Researcher: A lysine on one of the target's helices meets both CDR1 and CDR2 of our nanobody. The target is an ABM domain-containing protein from Rhodobacterales.

Its sequence is: MPEIRRTIMNTFKDVQECQMFVMILKQKWSEFDIKLKDKLTVEIATDVADPCKHTAYVTAKSVEDFKLVEEWARKEVLPLRNKFAPKNNTFTCELDARFEFGGG

The starting nanobody is: QVQLVESGGGSVQAGGSLRLSCAASGTTLGIDQFGWFRQAPGKEREGVAALDTADGKPYYADSVKGRFTVSLDNAKNTVYLQMNSLKPEDTALYYCAAWGGDPNRRSRRPAKVYWGQGTQVTVSA

In silico complex, binder last:
Amino acid sequence: MPEIRRTIMNTFKDVQECQMFVMILKQKWSEFDIKLKDKLTVEIATDVADPCKHTAYVTAKSVEDFKLVEEWARKEVLPLRNKFAPKNNTFTCELDARFEFGGG
Amino acid sequence: QVQLVESGGGSVQAGGSLRLSCAASGTTLGIDQFGWFRQAPGKEREGVAALDTADGKPYYADSVKGRFTVSLDNAKNTVYLQMNSLKPEDTALYYCAAWGGDPNRRSRRPAKVYWGQGTQVTVSA
Repeated sequence: MPEIRRTIMNTFKDVQECQMFVMILKQKWSEFDIKLKDKLTVEIATDVADPCKHTAYVTAKSVEDFKLVEEWARKEVLPLRNKFAPKNNTFTCELDARFEFGGG
Repeated sequence: QVQLVESGGGSVQAGGSLRLSCAASGTTLGIDQFGWFRQAPGKEREGVAALDTADGKPYYADSVKGRFTVSLDNAKNTVYLQMNSLKPEDTALYYCAAWGGDPNRRSRRPAKVYWGQGTQVTVSA
């Protein structure tokens, strides 16, 4: 079954707002405690070239788990994002392929 | 309009404690997030701690978790940063910040951010 990936891109008006948002977001995710059916991955990143740009990726193995995480994020993350009101672009995909190279 | 004034900085030996204060004055209606930042010489400014004004929940950078505590005294409109087990690496200029929601923000304006002028913390070995 294809994995579902949500990609979230936020652009903040300055670096300090981005830093504060990411700091709070990391702690909120560390406190995530919803029981899921399968493994789910959340990755949080900052653009290398523009420290005002933050991205997050949620990868779920089922629609059921994705919907549980989506509801949690609506309660915990959306109010936080609205406080800073960054420019947001979000889309949800089915994962078409994954390649891994090198040792490890 | 909100004004933030930090105080409580100073010099202390490693292992010591300091308590920073950030007094907020003016129209604080709509402030929904407080934060502490720091900037060490030659480094970029970094987030240290934050506090949600609705429920008082604190958030911390990994580097200070377990050593620093942020809190809010609503009666005094003052945010505190209790810094324990201080290390030379904590030496920095510490800034208070506040983010306010504009009731019309979603349709017209972004949230406003207010900054204090900073208070120096120096931790000697």

Numbering is sequential along each chain, with no antibody scheme. What surrounds that lysine?

Modeller: It is target K83, at the edge of a mostly helical site. The hydrophobic M20, M23, I24 and F84 lie among polar and charged residues such as E17, Q27 and E31. Every structure and effect here is computed, with nothing measured in a lab. Each mutant is compared with the reference, meaning the best design so far.

Researcher: Take A to Q at position 111 of the binder, in CDR3. The alanine's backbone hydrogen-bonds to target K13.

Modeller: The modelled interaction is essentially unchanged, so the reference stays. Q111 only grazes target K13 and K83, and the backbone bond is gone, which suggests that bond contributes little.

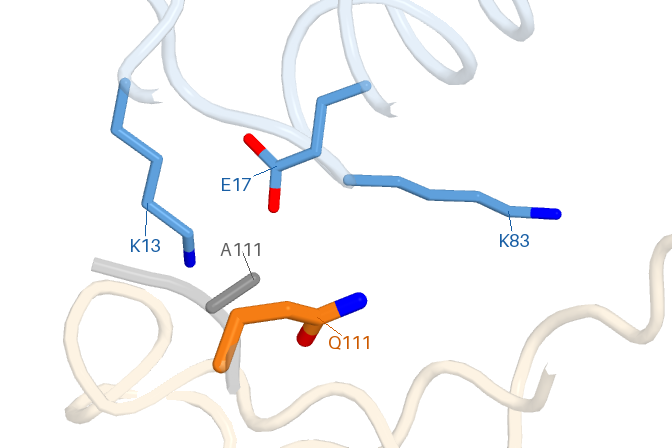
A to Q at position 111 near target K13, E17 and K83, with the old side chain gray, the new one orange and target residues blue. Throughout, dashed lines are the polar contacts of just the one model drawn; the description keeps to bonds found in a majority of the models.

Researcher: What about W to F at position 99? This CDR3 tryptophan hydrogen-bonds to target E17 and rests against E17, M20 and F84.

Modeller: The prediction is about level, and W99 stays. Phenylalanine keeps the packing but cannot donate the hydrogen bond. Elsewhere, binder G47 gains a backbone bond to target Q19 and binder V113 settles against E17, while binder D52 loses its salt bridge with K83. These shifts may cancel.

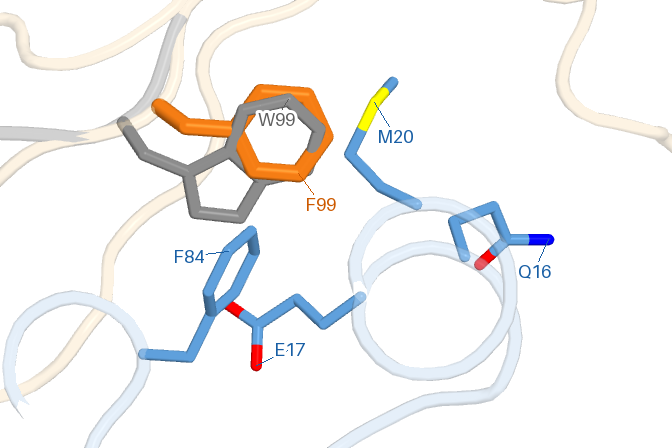
W to F at position 99, with target Q16, E17, M20 and F84.

Researcher: In CDR2, K57 forms a salt bridge with target E31. What does K to E at position 57 do?

Modeller: It brings a large predicted loss, with no reliable placement of the binder. Reversing the charge probably turns attraction to E31 into repulsion.

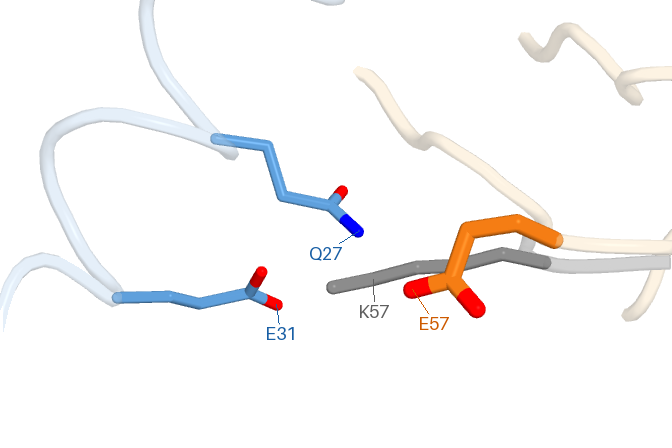
K to E at position 57, with target Q27 and E31.

Researcher: And Q to E at position 33, in CDR1? The glutamine hydrogen-bonds to target K83.

Modeller: That mutant is predicted to bind more weakly. E33 does form a salt bridge with K83, so the contacts don't explain the result. Binder D52 already pairs with that lysine, and another buried acid may cost more than it returns.

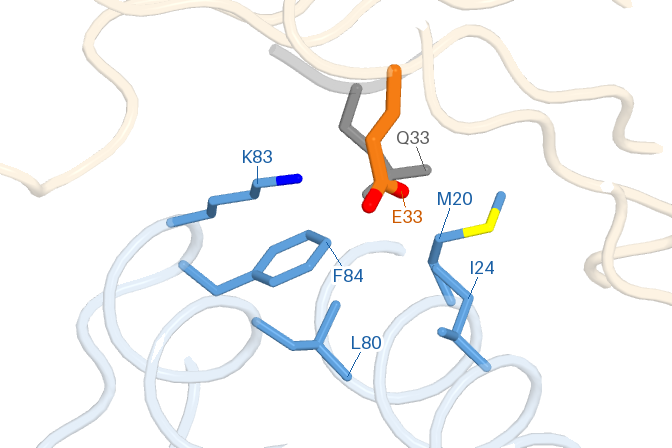
Q to E at position 33, with target M20, I24, L80, K83 and F84.

Researcher: V113, in CDR3, only brushes target E17. How does V to K at position 113 fare?

Modeller: The modelled interaction gets stronger, and this mutant becomes the reference. K113 forms salt bridges with target D14 and E17, and binder G47 gains a backbone hydrogen bond to Q19. A long, positive side chain seems to suit an acidic patch that valine could hardly reach.

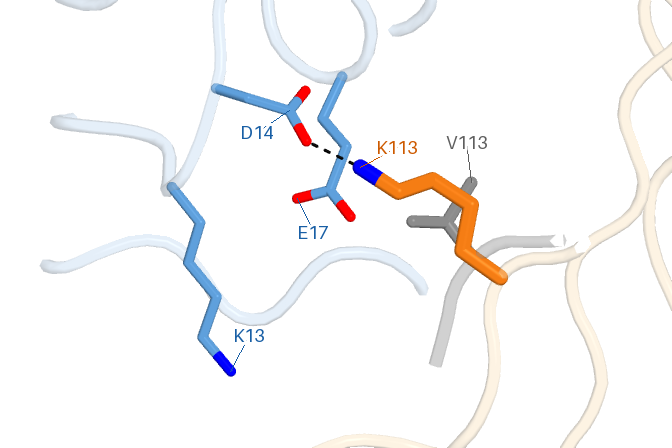
V to K at position 113, with target K13, D14 and E17.

Researcher: Consider K to A at position 57, again the lysine paired with target E31.

Modeller: The modelled interface deteriorates, so K57 stays. Alanine makes no lasting contact with the target. Removing the charge costs less than reversing it, which fits a useful attraction to E31.

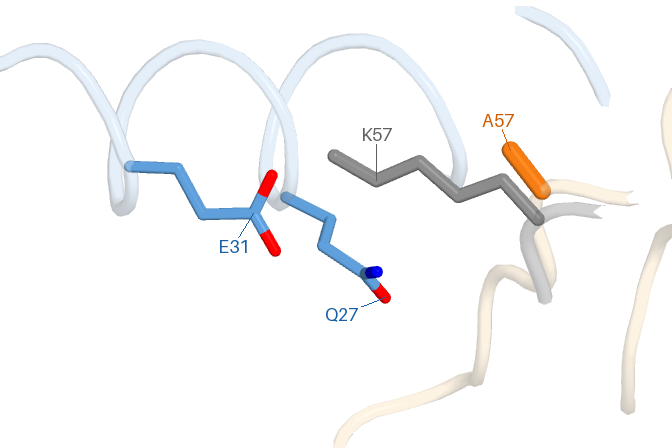
K to A at position 57, with target Q27 and E31.

Researcher: What happens with R to K at position 109? This CDR3 arginine has only marginal contact with target A85.

Modeller: The mutation is computed to be neutral and isn't carried forward. Lysine keeps the charge and the same faint contact, so the target presumably sees little difference.

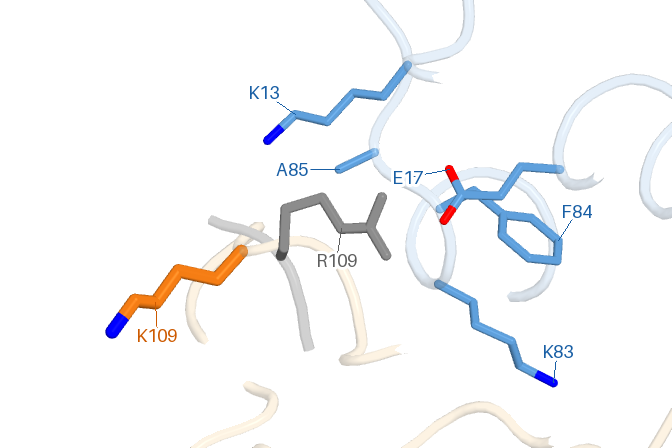
R to K at position 109, with target K13, E17, K83, F84 and A85.

Researcher: Now K to N at position 113, where the lysine pairs with target D14 and E17.

Modeller: That is computed to be unfavorable, and the lysine is kept. The shorter, uncharged asparagine hardly reaches either acid, and binder G47 loses its bond to Q19. Polarity alone appears insufficient here.

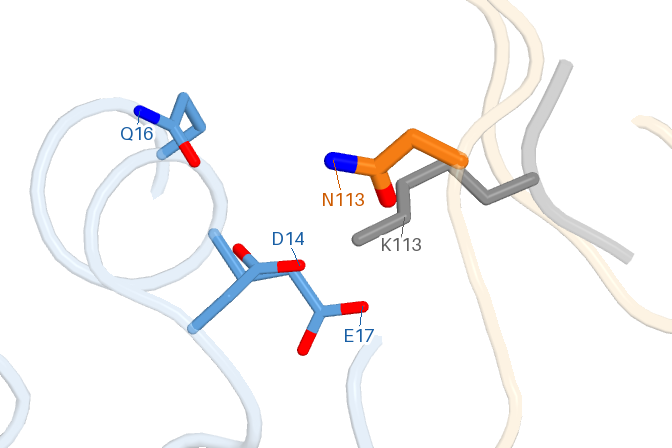
K to N at position 113, with target D14, Q16 and E17.

Researcher: How does Q to E at position 33 behave with K113 present? The glutamine still hydrogen-bonds to target K83.

Modeller: Again there is a predicted loss, and again E33 forms a salt bridge with K83. In both backgrounds the neutral amide is preferred, so an added charge pair is no guarantee of a gain.

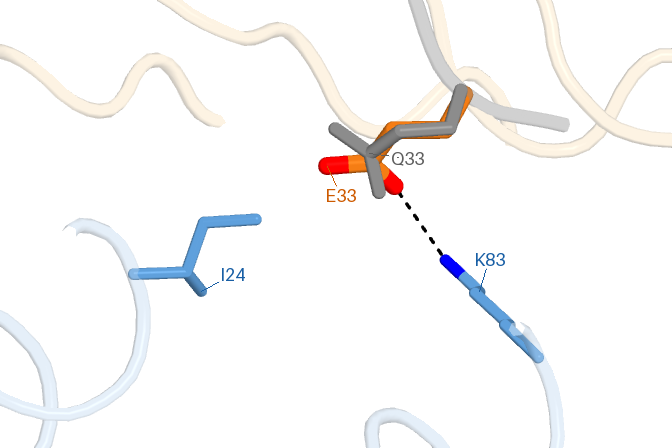
Q to E at position 33, with target I24 and K83.

Researcher: Y59, in CDR2, lies against target I24, Q27 and K28 and hydrogen-bonds to K28. What about Y to T at position 59?

Modeller: The modelled interaction gets weaker. Threonine contacts target M23, I24 and Q27 and hydrogen-bonds to Q27, but no longer reaches K28. Its small side chain probably cannot replace the ring's broad cover of the helix.

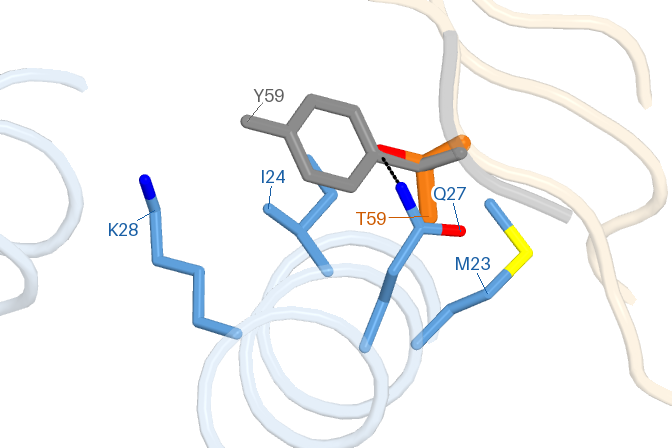
Y to T at position 59, with target M23, I24, Q27 and K28.

Researcher: And R to M at position 108? This CDR3 arginine just skims target A85.

Modeller: The mutant is predicted to bind more weakly, so R108 stays. Methionine has no persistent target contact, but losing so faint a touch explains little. The arginine might matter through overall charge or loop shape.

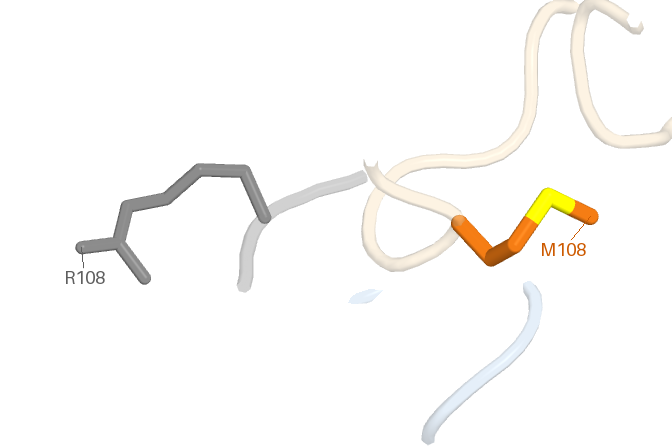
R to M at position 108, with the old binder laid onto the new pose and no target residue near enough to draw.

Researcher: Take Y to D at position 59, replacing the ring that contacts target I24, Q27 and K28.

Modeller: The modelled interface deteriorates sharply, and no dependable pose emerges. Aspartate could in principle pair with K28, but it likely gives up the packing and puts a charge beside hydrophobic I24.

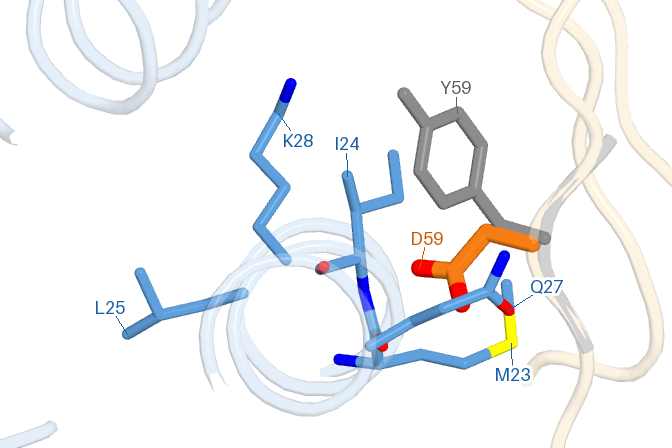
Y to D at position 59, laid onto the earlier design's pose, with target M23, I24, L25, Q27 and K28.

Researcher: What does A to L at position 111 do? In the current reference, the alanine has no steady contact with the target.

Modeller: It gives a predicted gain and becomes the reference, alongside K113. Leucine packs against target K83. A lysine has a hydrocarbon stem below its charged tip, which probably suits leucine better than it did the polar glutamine.

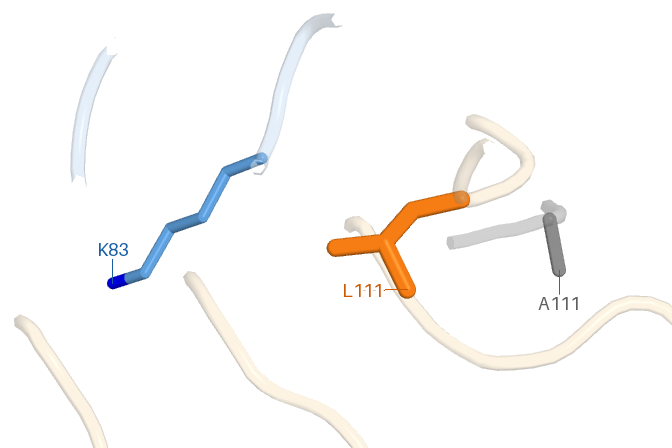
A to L at position 111, with target K83.

Researcher: In this reference, K113 has a salt bridge with target D14 alone. How about K to R at position 113?

Modeller: The modelled interaction holds about level, so lysine remains. Arginine makes the same bridge to D14, suggesting that either long, positive side chain serves.

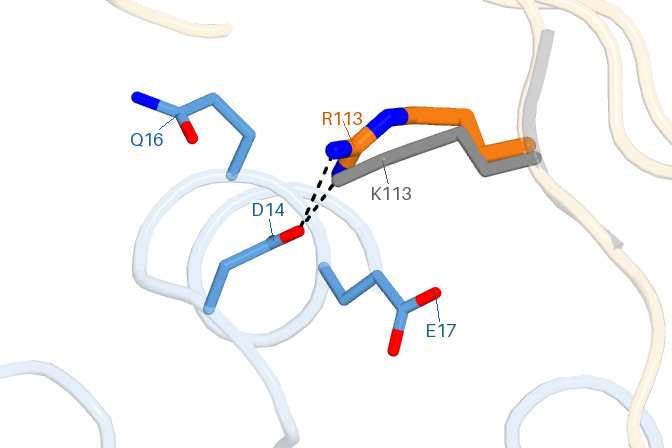
K to R at position 113, with target D14, Q16 and E17.

Researcher: And Y to R at position 59, where tyrosine still lies along target I24, Q27 and K28?

Modeller: That is computed to be strongly unfavorable, and the binder's placement becomes uncertain. Target K28 may repel arginine. But since both charges fare far worse, and neutral threonine less badly, the likelier lesson is that this spot suits an uncharged side chain with a broad surface.

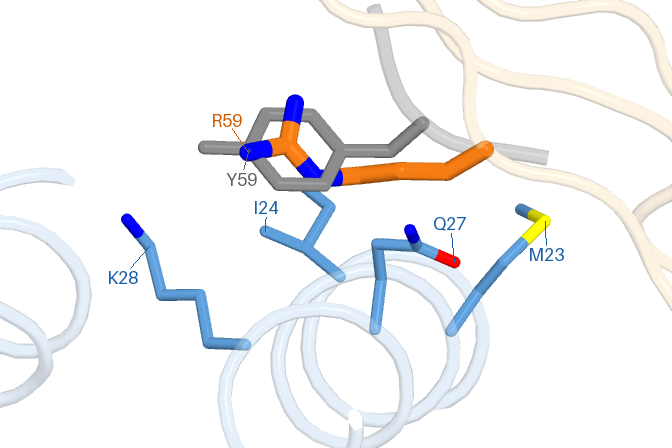
Y to R at position 59, with target M23, I24, Q27 and K28.

Researcher: D52, in CDR2, forms a salt bridge with target K83. What follows from D to W at position 52?

Modeller: The mutant is predicted to bind far more weakly. Tryptophan packs against target L80 and K83, and binder D32 takes up a salt bridge with K83. However, binder Q33 loses its hydrogen bond to K83, A50 its packing with I24, and W99 its bond to E17. The bulky ring seems to disturb its neighbors as well as removing a charge.

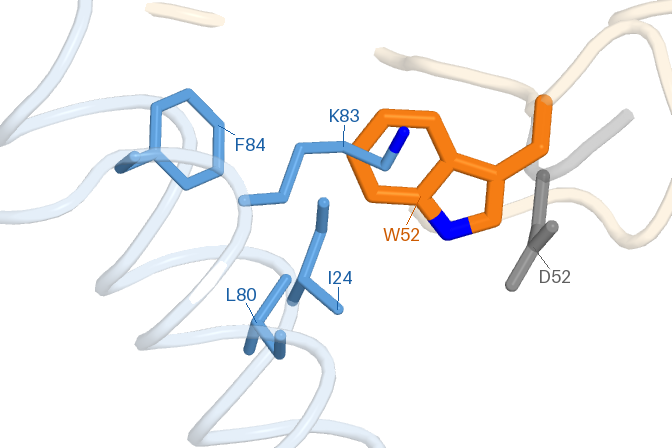
D to W at position 52, with target I24, L80, K83 and F84.

Researcher: A50, also in CDR2, sits against target M20 and I24. What about A to K at position 50?

Modeller: The predicted loss is large, with no trustworthy pose to inspect. Lysine probably forces both bulk and charge into a snug hydrophobic contact.

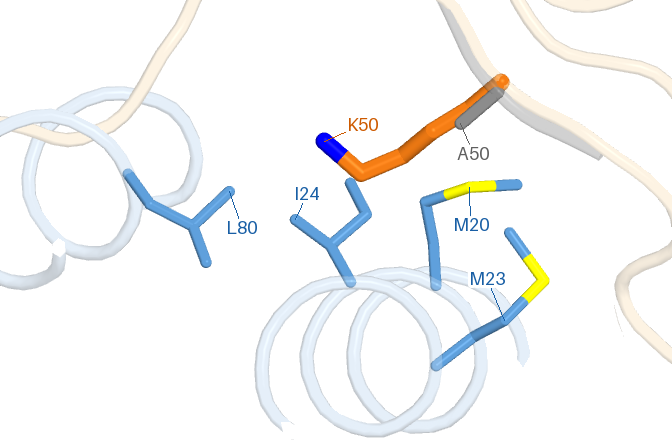
A to K at position 50, laid onto the earlier design's pose, with target M20, M23, I24 and L80.

Researcher: P58, in CDR2, hydrogen-bonds to target Q27 through its backbone. How does P to E at position 58 fare?

Modeller: The prediction hardly moves, and proline stays. Glutamate keeps the backbone bond, which needs no particular side chain, and binder P110 comes to rest against target A85.

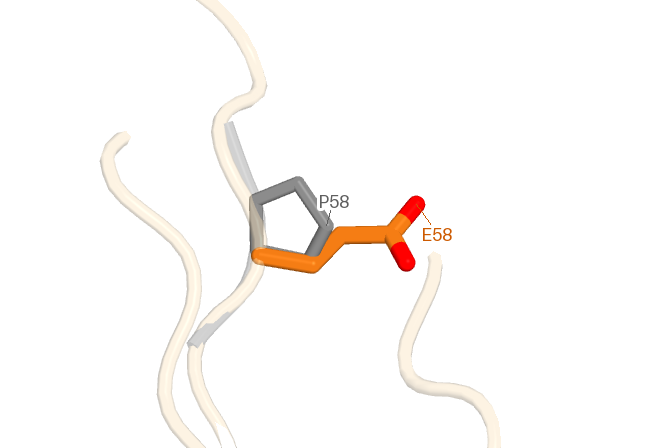
P to E at position 58, with no target residue near enough to draw.

Researcher: And P to N at position 58, starting from that same backbone bond to target Q27?

Modeller: The modelled interaction gets weaker, although the bond persists. The contacts don't explain why, and losing proline's rigidity can't be the whole answer, since glutamate is tolerated.

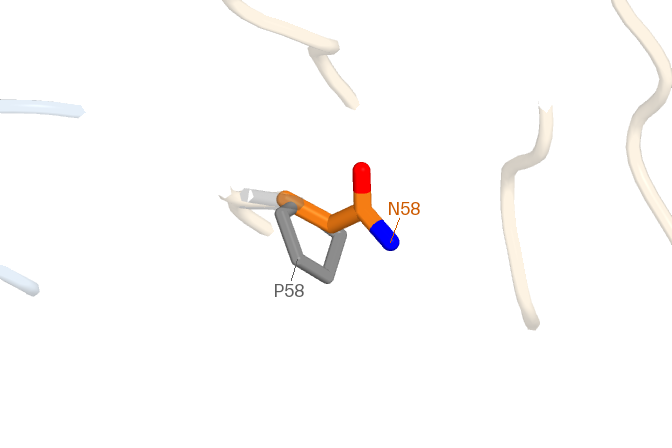
P to N at position 58, with no target residue near enough to draw.

Researcher: Which design comes out best overall?

Modeller: The one carrying V to K at position 113 and A to L at position 111. It is predicted to bind much more tightly than the start, with a confidently modelled interface.

Its sequence is: QVQLVESGGGSVQAGGSLRLSCAASGTTLGIDQFGWFRQAPGKEREGVAALDTADGKPYYADSVKGRFTVSLDNAKNTVYLQMNSLKPEDTALYYCAAWGGDPNRRSRRPLKKYWGQGTQVTVSA

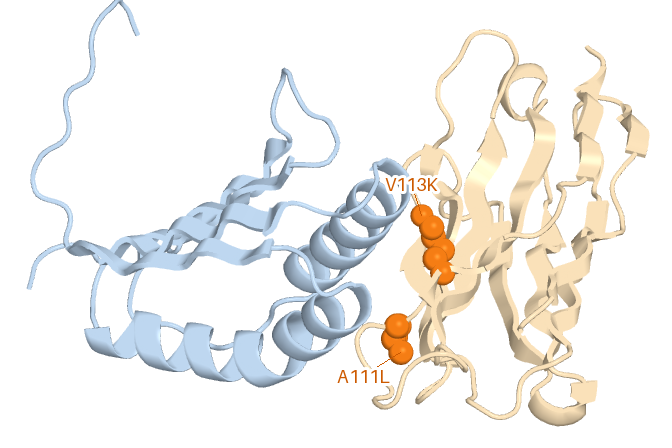
The whole final complex, with the target pale blue, the binder pale orange and side chains that differ from the start as orange spheres.

Researcher: So what does this target want from a binder?

Modeller: The predictions favor uncharged packing against the helix bearing M20 and I24, with matched charges around it. On the binder, that means small A50, aromatic Y59, and an aromatic ring at position 99, either tryptophan or phenylalanine. They favor lysine at 57 for target E31, and lysine or arginine at 113 for D14. Target K83 is best met by acidic D52, neutral Q33 and hydrophobic L111.

The binder's framework also takes part, though no mutation tests it: F37 and W115 pack near target Q16, D62 pairs with K26, and the backbones of R45, G47 and Y60 bond to Q19 or Q27.

The predictions argue against lysine at 50, a charged or small residue at 59, a bulky ring at 52, an acid at 33, and giving up the positive charge at 57 or 113. For less clear reasons, they also disfavor methionine at 108 and asparagine at 58.